# A minibinder for a fungal cytochrome b5 heme-binding domain-containing protein

Target sequence: MGKTFSAAEVNKHKSAESAWTIVDGGVYDVTEFLEDHPGGKKILLNSCGKDSSDSFWKFHSKKILTKTAAKMLIGSVEGQAKL

Starting binder sequence: SNKKRKAAVEVEKLLPQIVQAFKEGDKKAFFKIGKQIMAPLMATLPKTPEGQKVAGRFGDNILLILEEPSESLKNELVEAGKQAIKMIKENANQ

Computed backbone of the complex, before any changes:
């Protein structure tokens, strides 16, 4: 991953106009996917602005992360230990 | 409950229709019917790890099929749908 984001920066992106989520340290911009999410826009949006790893793996397989979500990857989250 | 039985009937009705849309290559119809199935699944499947996984498998296969259709993915979608119906019916008997 080239770019890193703080958890605070990710937290700013939890609206229909700009929606990001964290899965296993990766930061995904899901803004343009909200309308295409089979489980619904509201459910995906409720996972934005934060680490959604636990919820993600309850529903999805690794294939979704590596095939579908990979297209939305914009960087990684800064480790809390760096601070 | 009556809501869960109605959901199972609706999914049973729609499952052959999403298969037909797959066979016709009609991606718009396929996705529309997929969402029509997902709504009752999310509302009536048990809120257990097993129910969440079945809902997720169905939704994941919708996305994977839209990206690259295959008979194998269609079969996985149908099996997840059948498993979901079974779970909803079993949950309705409580």
């Amino acid at each position: 991953m080239g770019k890193t984001f703080s958890a605070a920066e990710v937290n700013k992106h939890k609206s229909a106009e700009s929606a990001w989520t964290i899965v296993d340290g990766g930061v995904y911009d899901v803004t343009e996917f909200l309308e295409d999410h089979p489980g619904g826009k509201k459910i995906l949006l409720n996972s934005c602005g934060k680490d959604s790893s636990d919820s993600f793996w309850k529903f999805h397989s690794k294939k979704i992360l590596t095939k579908t979500a990979a297209k939305m990857l914009i960087g990684s989250v800064e480790g809390q230990a760096k601070l | 409950s009556n809501k869960k039985r109605k959901a199972a009937v609706e999914v049973e009705k729609l499952l052959p229709q999403i298969v037909q849309a797959f066979k016709e290559g009609d991606k718009k119809a396929f996705f529309k019917i997929g969402k029509q199935i997902m709504a009752p699944l999310m509302a009536t499947l048990p809120k257990t790890p097993e129910g969440q996984k079945v809902a997720g498998r169905f939704g994941d296969n919708i996305l994977l099929i839209l990206e690259e259709p295959s008979e194998s993915l269609k079969n996985e979608l149908v099996e997840a749908g059948k498993q979901a119906i079974k779970m909803i019916k079993e949950n309705a008997n409580q």

Nothing here has been measured: every structure and every effect on binding is a computed prediction.

## The middle of helix 3 and its surroundings

Trial 1 examines histidine in place of the binder's Asp60. This helix 3 aspartate hydrogen-bonds to the target's His60 and to the backbone of its Ser61, and rests against His60 and Ile64. Predicted binding is greatly diminished by the mutation. No reliable bound arrangement emerges, so there are no new contacts to inspect. A bulkier, mostly neutral ring probably cannot reproduce the hydrogen bonds of a compact carboxylate. The starting design remains the incumbent, the best design so far and the basis for the next trial.

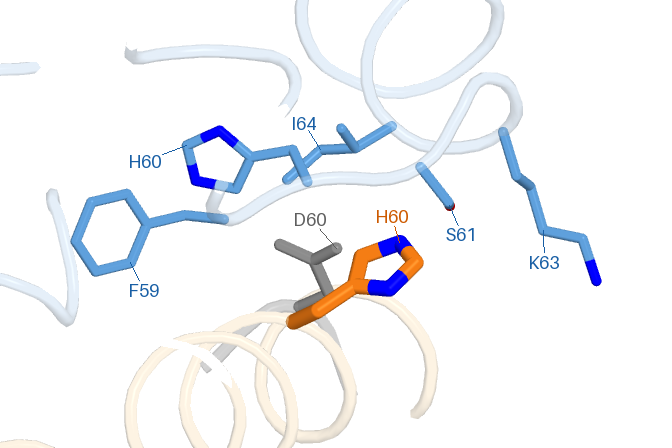
Histidine (orange) in place of binder Asp60 (gray), with the target's Phe59, His60, Ser61, Lys63 and Ile64 in blue. Dashes in these pictures mark polar contacts in a single prediction; the text goes by what most predictions agree on, which may be fewer bonds.

Trial 2 puts lysine in place of the binder's Phe31 and tyrosine in place of its Leu63. Phe31, on helix 2, lies against the target's Asp36, while Leu63, on helix 3, meets a nonpolar patch formed by Phe33, Pro38 and Ile64. As a result of the two mutations, much of the predicted affinity is lost. Lys31 forms a salt bridge with Asp36. Tyr63 keeps Phe33 and reaches Thr68, but leaves Pro38 and Ile64. The tyrosine may be too large for the patch, although this trial alone cannot separate the two effects. Neither mutation is kept.

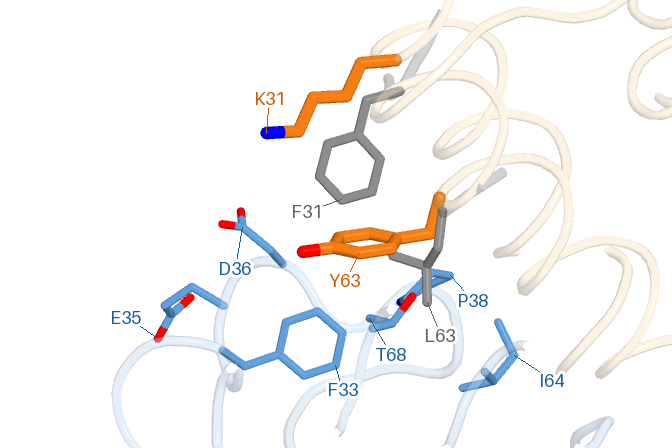
Tyrosine in place of binder Leu63 and lysine in place of Phe31, with target Phe33, Glu35, Asp36, Pro38, Ile64 and Thr68.

Trial 3 tries serine in place of the binder's Asp60, the hydrogen-bonding partner of the target's His60 and Ser61. With this mutation applied, modelled binding is sharply reduced, and the incumbent stays. Ser60 touches only the target's Ile64. Elsewhere, binder Lys53 gains a hydrogen bond to the backbone of target Trp57, and binder Leu64 meets target Lys67, but these apparently do not compensate. A short, uncharged hydroxyl seems a poor substitute for the carboxylate.

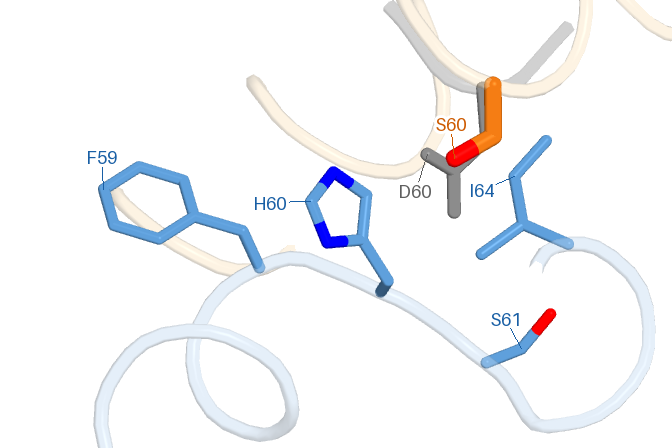
Serine in place of binder Asp60, with target Phe59, His60, Ser61 and Ile64.

Trial 4 puts threonine in place of the same aspartate, beside the target's His60, Ser61 and Ile64. If this mutation is engineered into the binder, the target is expected to find it a far looser partner. The complex cannot be modelled with confidence, and the mutation is dropped. Like histidine and serine, threonine can form hydrogen bonds, so polarity alone appears insufficient. The charge and geometry of aspartate probably matter.

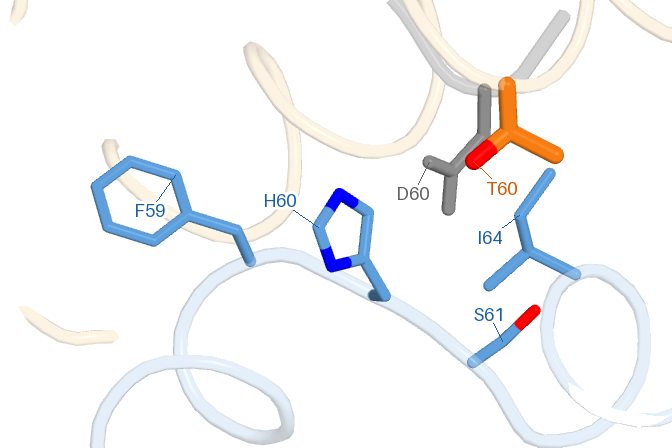
Threonine in place of binder Asp60, with target Phe59, His60, Ser61 and Ile64.

## Helices 2 and 3 along the binding face

Trial 5 examines lysine in place of the binder's Ala29, a helix 2 residue with no persistent contact with the target. Predicted binding is essentially unaffected. The lysine finds no partner either, which probably explains why its added length and charge count for little. The incumbent keeps its alanine.

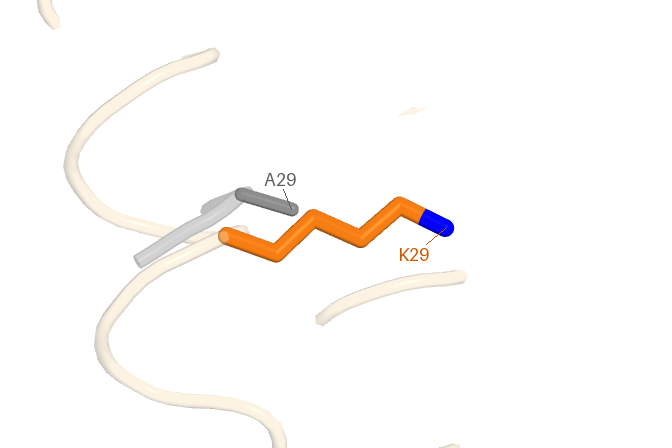
Lysine in place of binder Ala29, with no target residue near enough to be drawn.

Trial 6 introduces phenylalanine in place of the binder's Leu64, which lies on helix 3 against the target's Ile64. As a result, predicted affinity is gained. Phe64 preserves that contact and extends to the target's Lys63. A lysine is charged only at its tip, and its hydrocarbon stem offers a surface on which a ring can rest, so broader nonpolar contact is the likely benefit. This design becomes the incumbent.

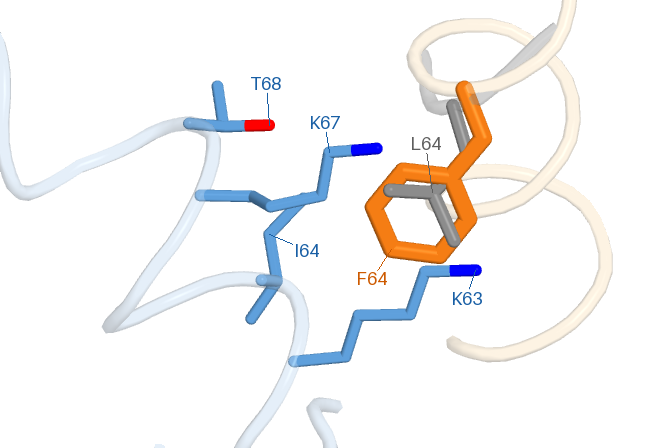
Phenylalanine in place of binder Leu64, with target Lys63, Ile64, Lys67 and Thr68.

Trial 7 places valine at two helix 3 positions. One replaces Ala55, which only grazes the target's Phe59, and the other replaces Asp60, which in the incumbent bonds to the target's His60 and adjoins Ile64. With both mutations applied, computed binding is severely reduced. No dependable complex is obtained, and both are discarded. Given the earlier trials, loss of the aspartate is a sufficient explanation, especially as a valine side chain cannot hydrogen-bond. The effect of Val55 itself remains unknown.

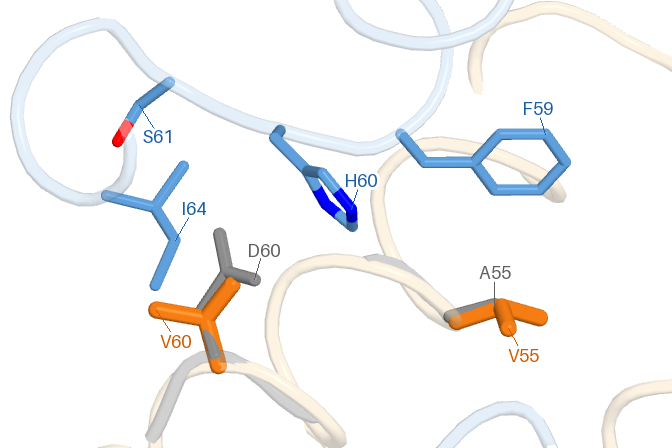
Valine in place of binder Asp60 and Ala55, with target Phe59, His60, Ser61 and Ile64.

Trial 8 combines valine in place of the binder's Leu63 with phenylalanine in place of its Leu73. Leu63 covers the target's Phe33, Pro38 and Ile64, whereas Leu73, on helix 4, merely brushes the target's Lys63. If both are engineered into the binder, the target is predicted to find it a practically unchanged partner. Val63 retains the whole patch and adds Thr68, and Phe73 settles against the target's Lys67. Binder Phe31 also reaches target Pro38, binder Phe64 reaches target Lys67, and binder Glu67 hydrogen-bonds to target Thr68. These extra contacts do not explain the level outcome. A smaller aliphatic residue seems acceptable at position 63, at least alongside Phe73, but the incumbent is retained.

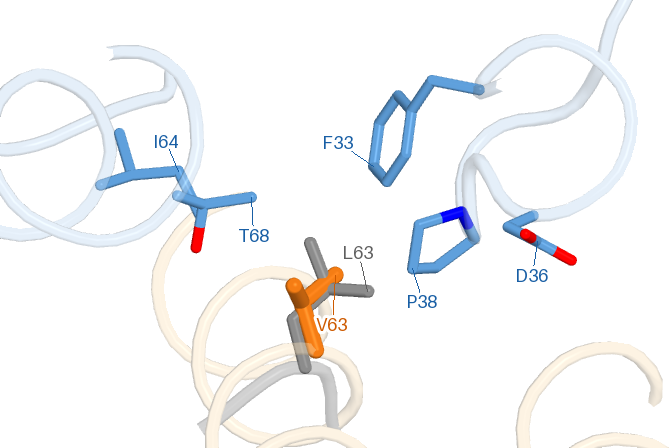
Valine in place of binder Leu63, with target Phe33, Asp36, Pro38, Ile64 and Thr68.

## The edges of the interface

Trial 9 examines glutamate in place of the binder's Lys28 together with lysine in place of its Phe31. On helix 2, Lys28 has no lasting contact with the target, and Phe31 leans on the target's Asp36. Modelled binding is largely unaffected. Glu28 stays out of contact, Lys31 pairs with the charge of Asp36, and binder Lys35 gains a hydrogen bond to the backbone of target Glu35. The new polar contacts may simply offset the lost ring. Neither mutation is carried forward.

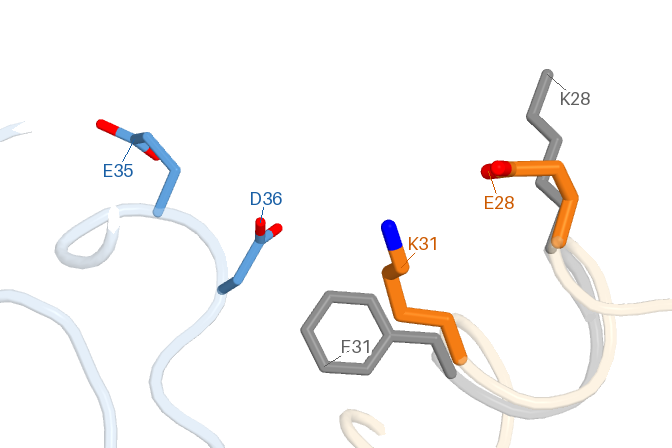
Lysine in place of binder Phe31 and glutamate in place of Lys28, with target Glu35 and Asp36.

Trial 10 puts lysine in place of the binder's Ser72, a helix 4 residue that does not steadily engage the target. As a result, predicted affinity is neither appreciably gained nor lost. Lys72 likewise makes no regular contact, so, as at position 29, the added charge probably has nothing to act on. The incumbent stands.

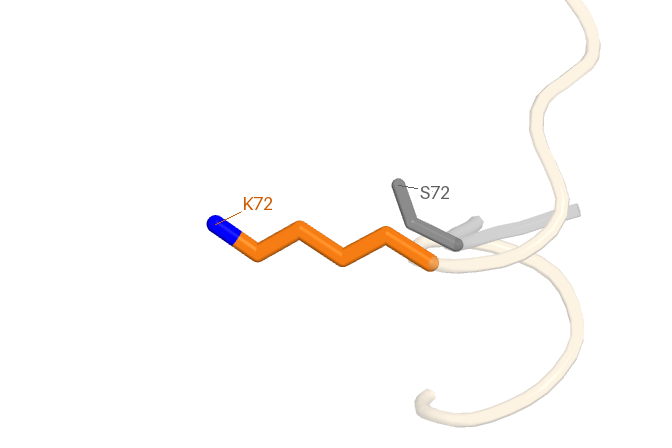
Lysine in place of binder Ser72, with no target residue within drawing range.

Trial 11 tests lysine in place of the binder's Phe31 on its own, removing the ring that rests on the target's Asp36. With this mutation applied, binding is predicted to be roughly maintained, and the incumbent is unchanged. The salt bridge to Asp36 returns, as does the bond from binder Lys35 to the backbone of target Glu35. Charged groups give up favorable contact with water when they pair, which may be why the bridge brings no net gain. The result also points to Tyr63 as the main liability in trial 2, although that design lacked Phe64.

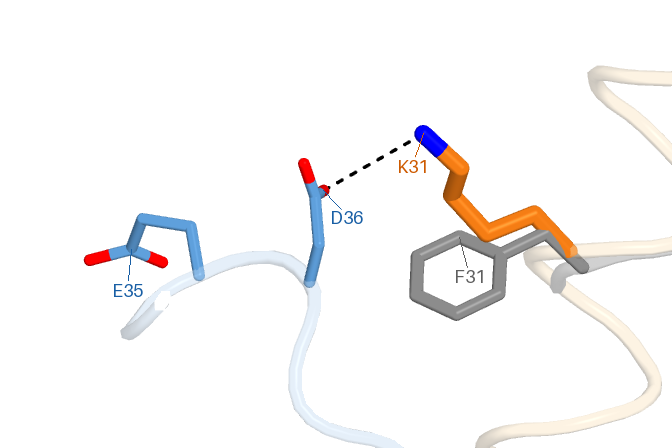
Lysine in place of binder Phe31, with target Glu35 and Asp36.

## Around the target's Phe59 and Pro38

Trial 12 introduces tyrosine in place of the binder's Gln52 and aspartate in place of its Gly56, both on helix 3. Gln52 lies along the target's Lys58 and Phe59, and Gly56 just skims Phe59. If this pair is engineered into the binder, the target is expected to find it a much looser partner. No trustworthy bound structure results, and the pair is set aside. The tyrosine may be too bulky, or the aspartate may force a charged group against the target's ring where glycine had no side chain. The trial cannot distinguish these possibilities.

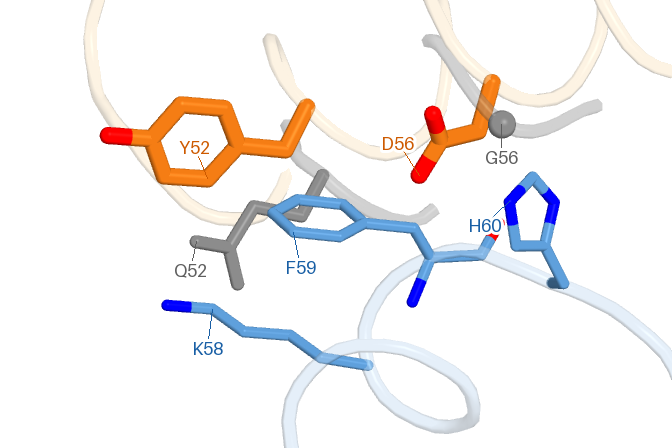
Tyrosine in place of binder Gln52 and aspartate in place of Gly56, with target Lys58, Phe59 and His60.

Trial 13 examines tryptophan in place of the binder's Phe31, the neighbor of the target's Asp36, and methionine in place of its Gln52, which contacts the target's Lys58 and Phe59. Predicted binding is enhanced. Trp31 spans both Asp36 and Pro38, while Met52 keeps the glutamine's partners. The larger ring may benefit from lying against proline, and methionine's flexible, nonpolar chain may suit Phe59 better than an amide does. Neither can be credited separately, and both pass into the new incumbent.

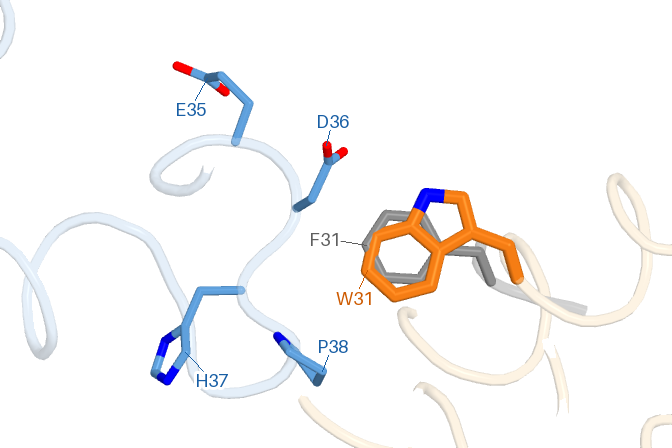
Tryptophan in place of binder Phe31, with target Glu35, Asp36, His37 and Pro38.

Trial 14 puts leucine in place of the binder's Pro46, which sits in the loop between helices 2 and 3 without consistently touching the target. As a result, computed affinity is gained. Leu46 reaches the target's Phe59, and binder Met42 picks up a contact with target Ile43. The leucine probably extends the nonpolar cover around Phe59, and removing proline's backbone constraint may also help the loop adjust. The design with Leu46 takes over as incumbent.

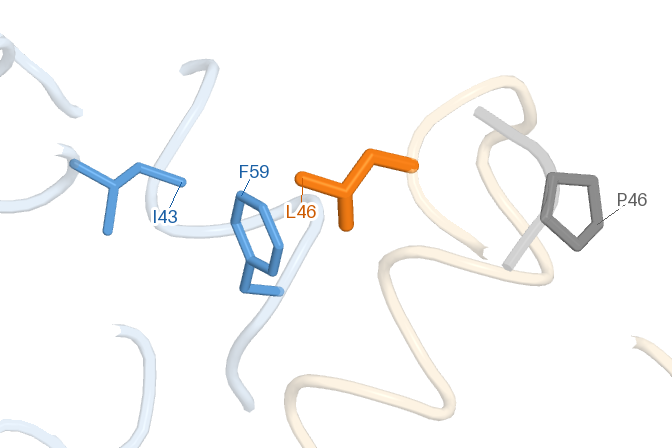
Leucine in place of binder Pro46, with the earlier binder overlaid on the new pose beside target Ile43 and Phe59.

Trial 15 tries alanine in place of the binder's Gly56, which makes only glancing contact with the target's Phe59 and His60. With this mutation applied, predicted binding is greatly reduced, and glycine is retained. Ala56 presses on Phe59, but binder Met42 and Leu46 both lose that ring, and binder Met52 loses the target's Lys58. Although alanine generally favors helices, its methyl group seems to act here as a wedge between closely fitted surfaces. Similar crowding by Asp56 could account for trial 12.

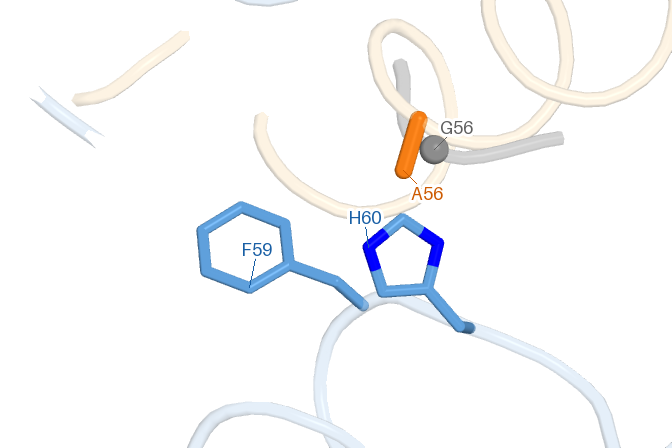
Alanine in place of binder Gly56, with target Phe59 and His60.

Trial 16 introduces valine in place of the binder's Met42, a helix 2 residue touching the target's Gly39, Ile43 and Phe59. If this mutation is engineered into the binder, the target is predicted to find it much the same partner as before. The shorter valine holds on to Gly39 and Ile43 but no longer reaches Phe59. That contact may be dispensable while binder Leu46 and Met52 cover the ring. Methionine stays in the incumbent.

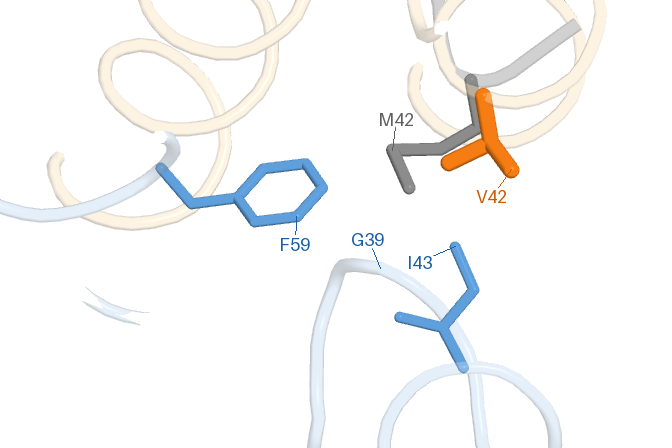
Valine in place of binder Met42, with target Gly39, Ile43 and Phe59.

Trial 17 examines histidine in place of the binder's Lys53. This helix 3 lysine hydrogen-bonds to the backbone of the target's Trp57 and His60, and its own backbone bonds to that of target Lys58. Modelled binding is scarcely affected. His53 preserves only the bond between backbones, which suggests that the lysine's side-chain bonds add little. The mutation is not adopted.

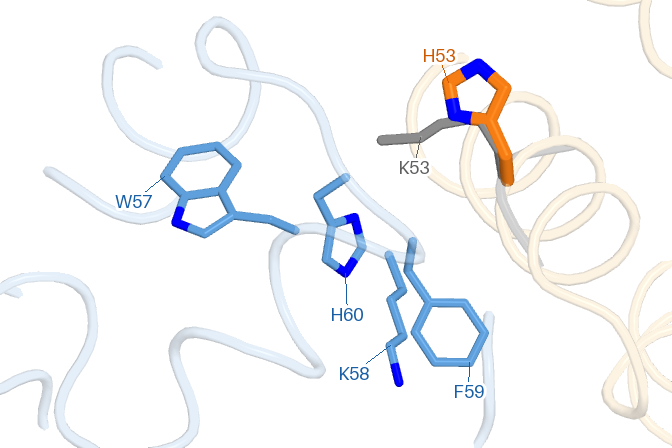
Histidine in place of binder Lys53, with target Trp57, Lys58, Phe59 and His60.

## What the target asks of a binder

The best design overall comes from trial 14 and carries Trp31, Leu46, Met52 and Phe64. Its interface is modelled with confidence, and its predicted binding is far better than that of the starting design.

Final binder sequence: SNKKRKAAVEVEKLLPQIVQAFKEGDKKAFWKIGKQIMAPLMATLLKTPEGMKVAGRFGDNILFILEEPSESLKNELVEAGKQAIKMIKENANQ

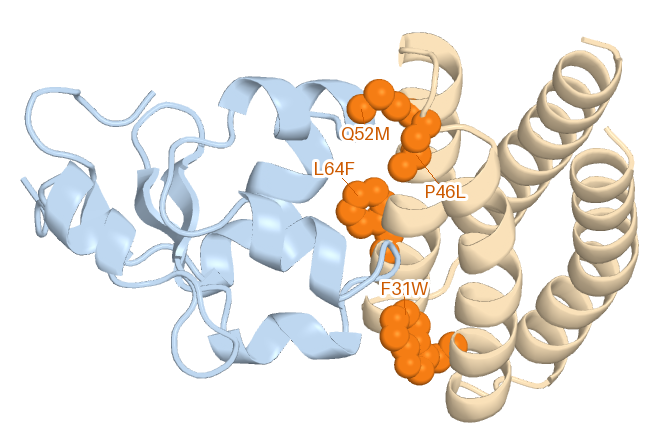
The whole final complex, with the target in pale blue, the binder in pale orange and the side chains that differ from the start as orange spheres.

The predictions favor preserving two residues on the binder's helix 3. Asp60 supplies the hydrogen bond to the target's His60, and every design that replaces it fares far worse. Gly56 appears to leave the room that the target's Phe59 needs, so even a methyl group is best avoided there.

Around these, the predictions favor broad nonpolar contact. On the binder, Leu46 and Met52 flank the target's Phe59, joined by Met42, where valine also serves. Phe64 covers the target's Lys63 and Ile64, and Trp31 covers its Asp36 and Pro38, although the benefit of Trp31 and Met52 is seen only as a pair. Binder position 63 appears to suit an aliphatic side chain against the target's Phe33 and Pro38, with tyrosine a likely liability. Binder Met38 touches target Pro38, and binder Glu67 forms a salt bridge with target Lys71, but neither is varied, so their importance is untested.

Lysine at binder position 31, or at positions 29 and 72 away from the target, brings no predicted advantage. What the predictions favor is fuller nonpolar coverage that leaves the close fit at Gly56 and Asp60 undisturbed.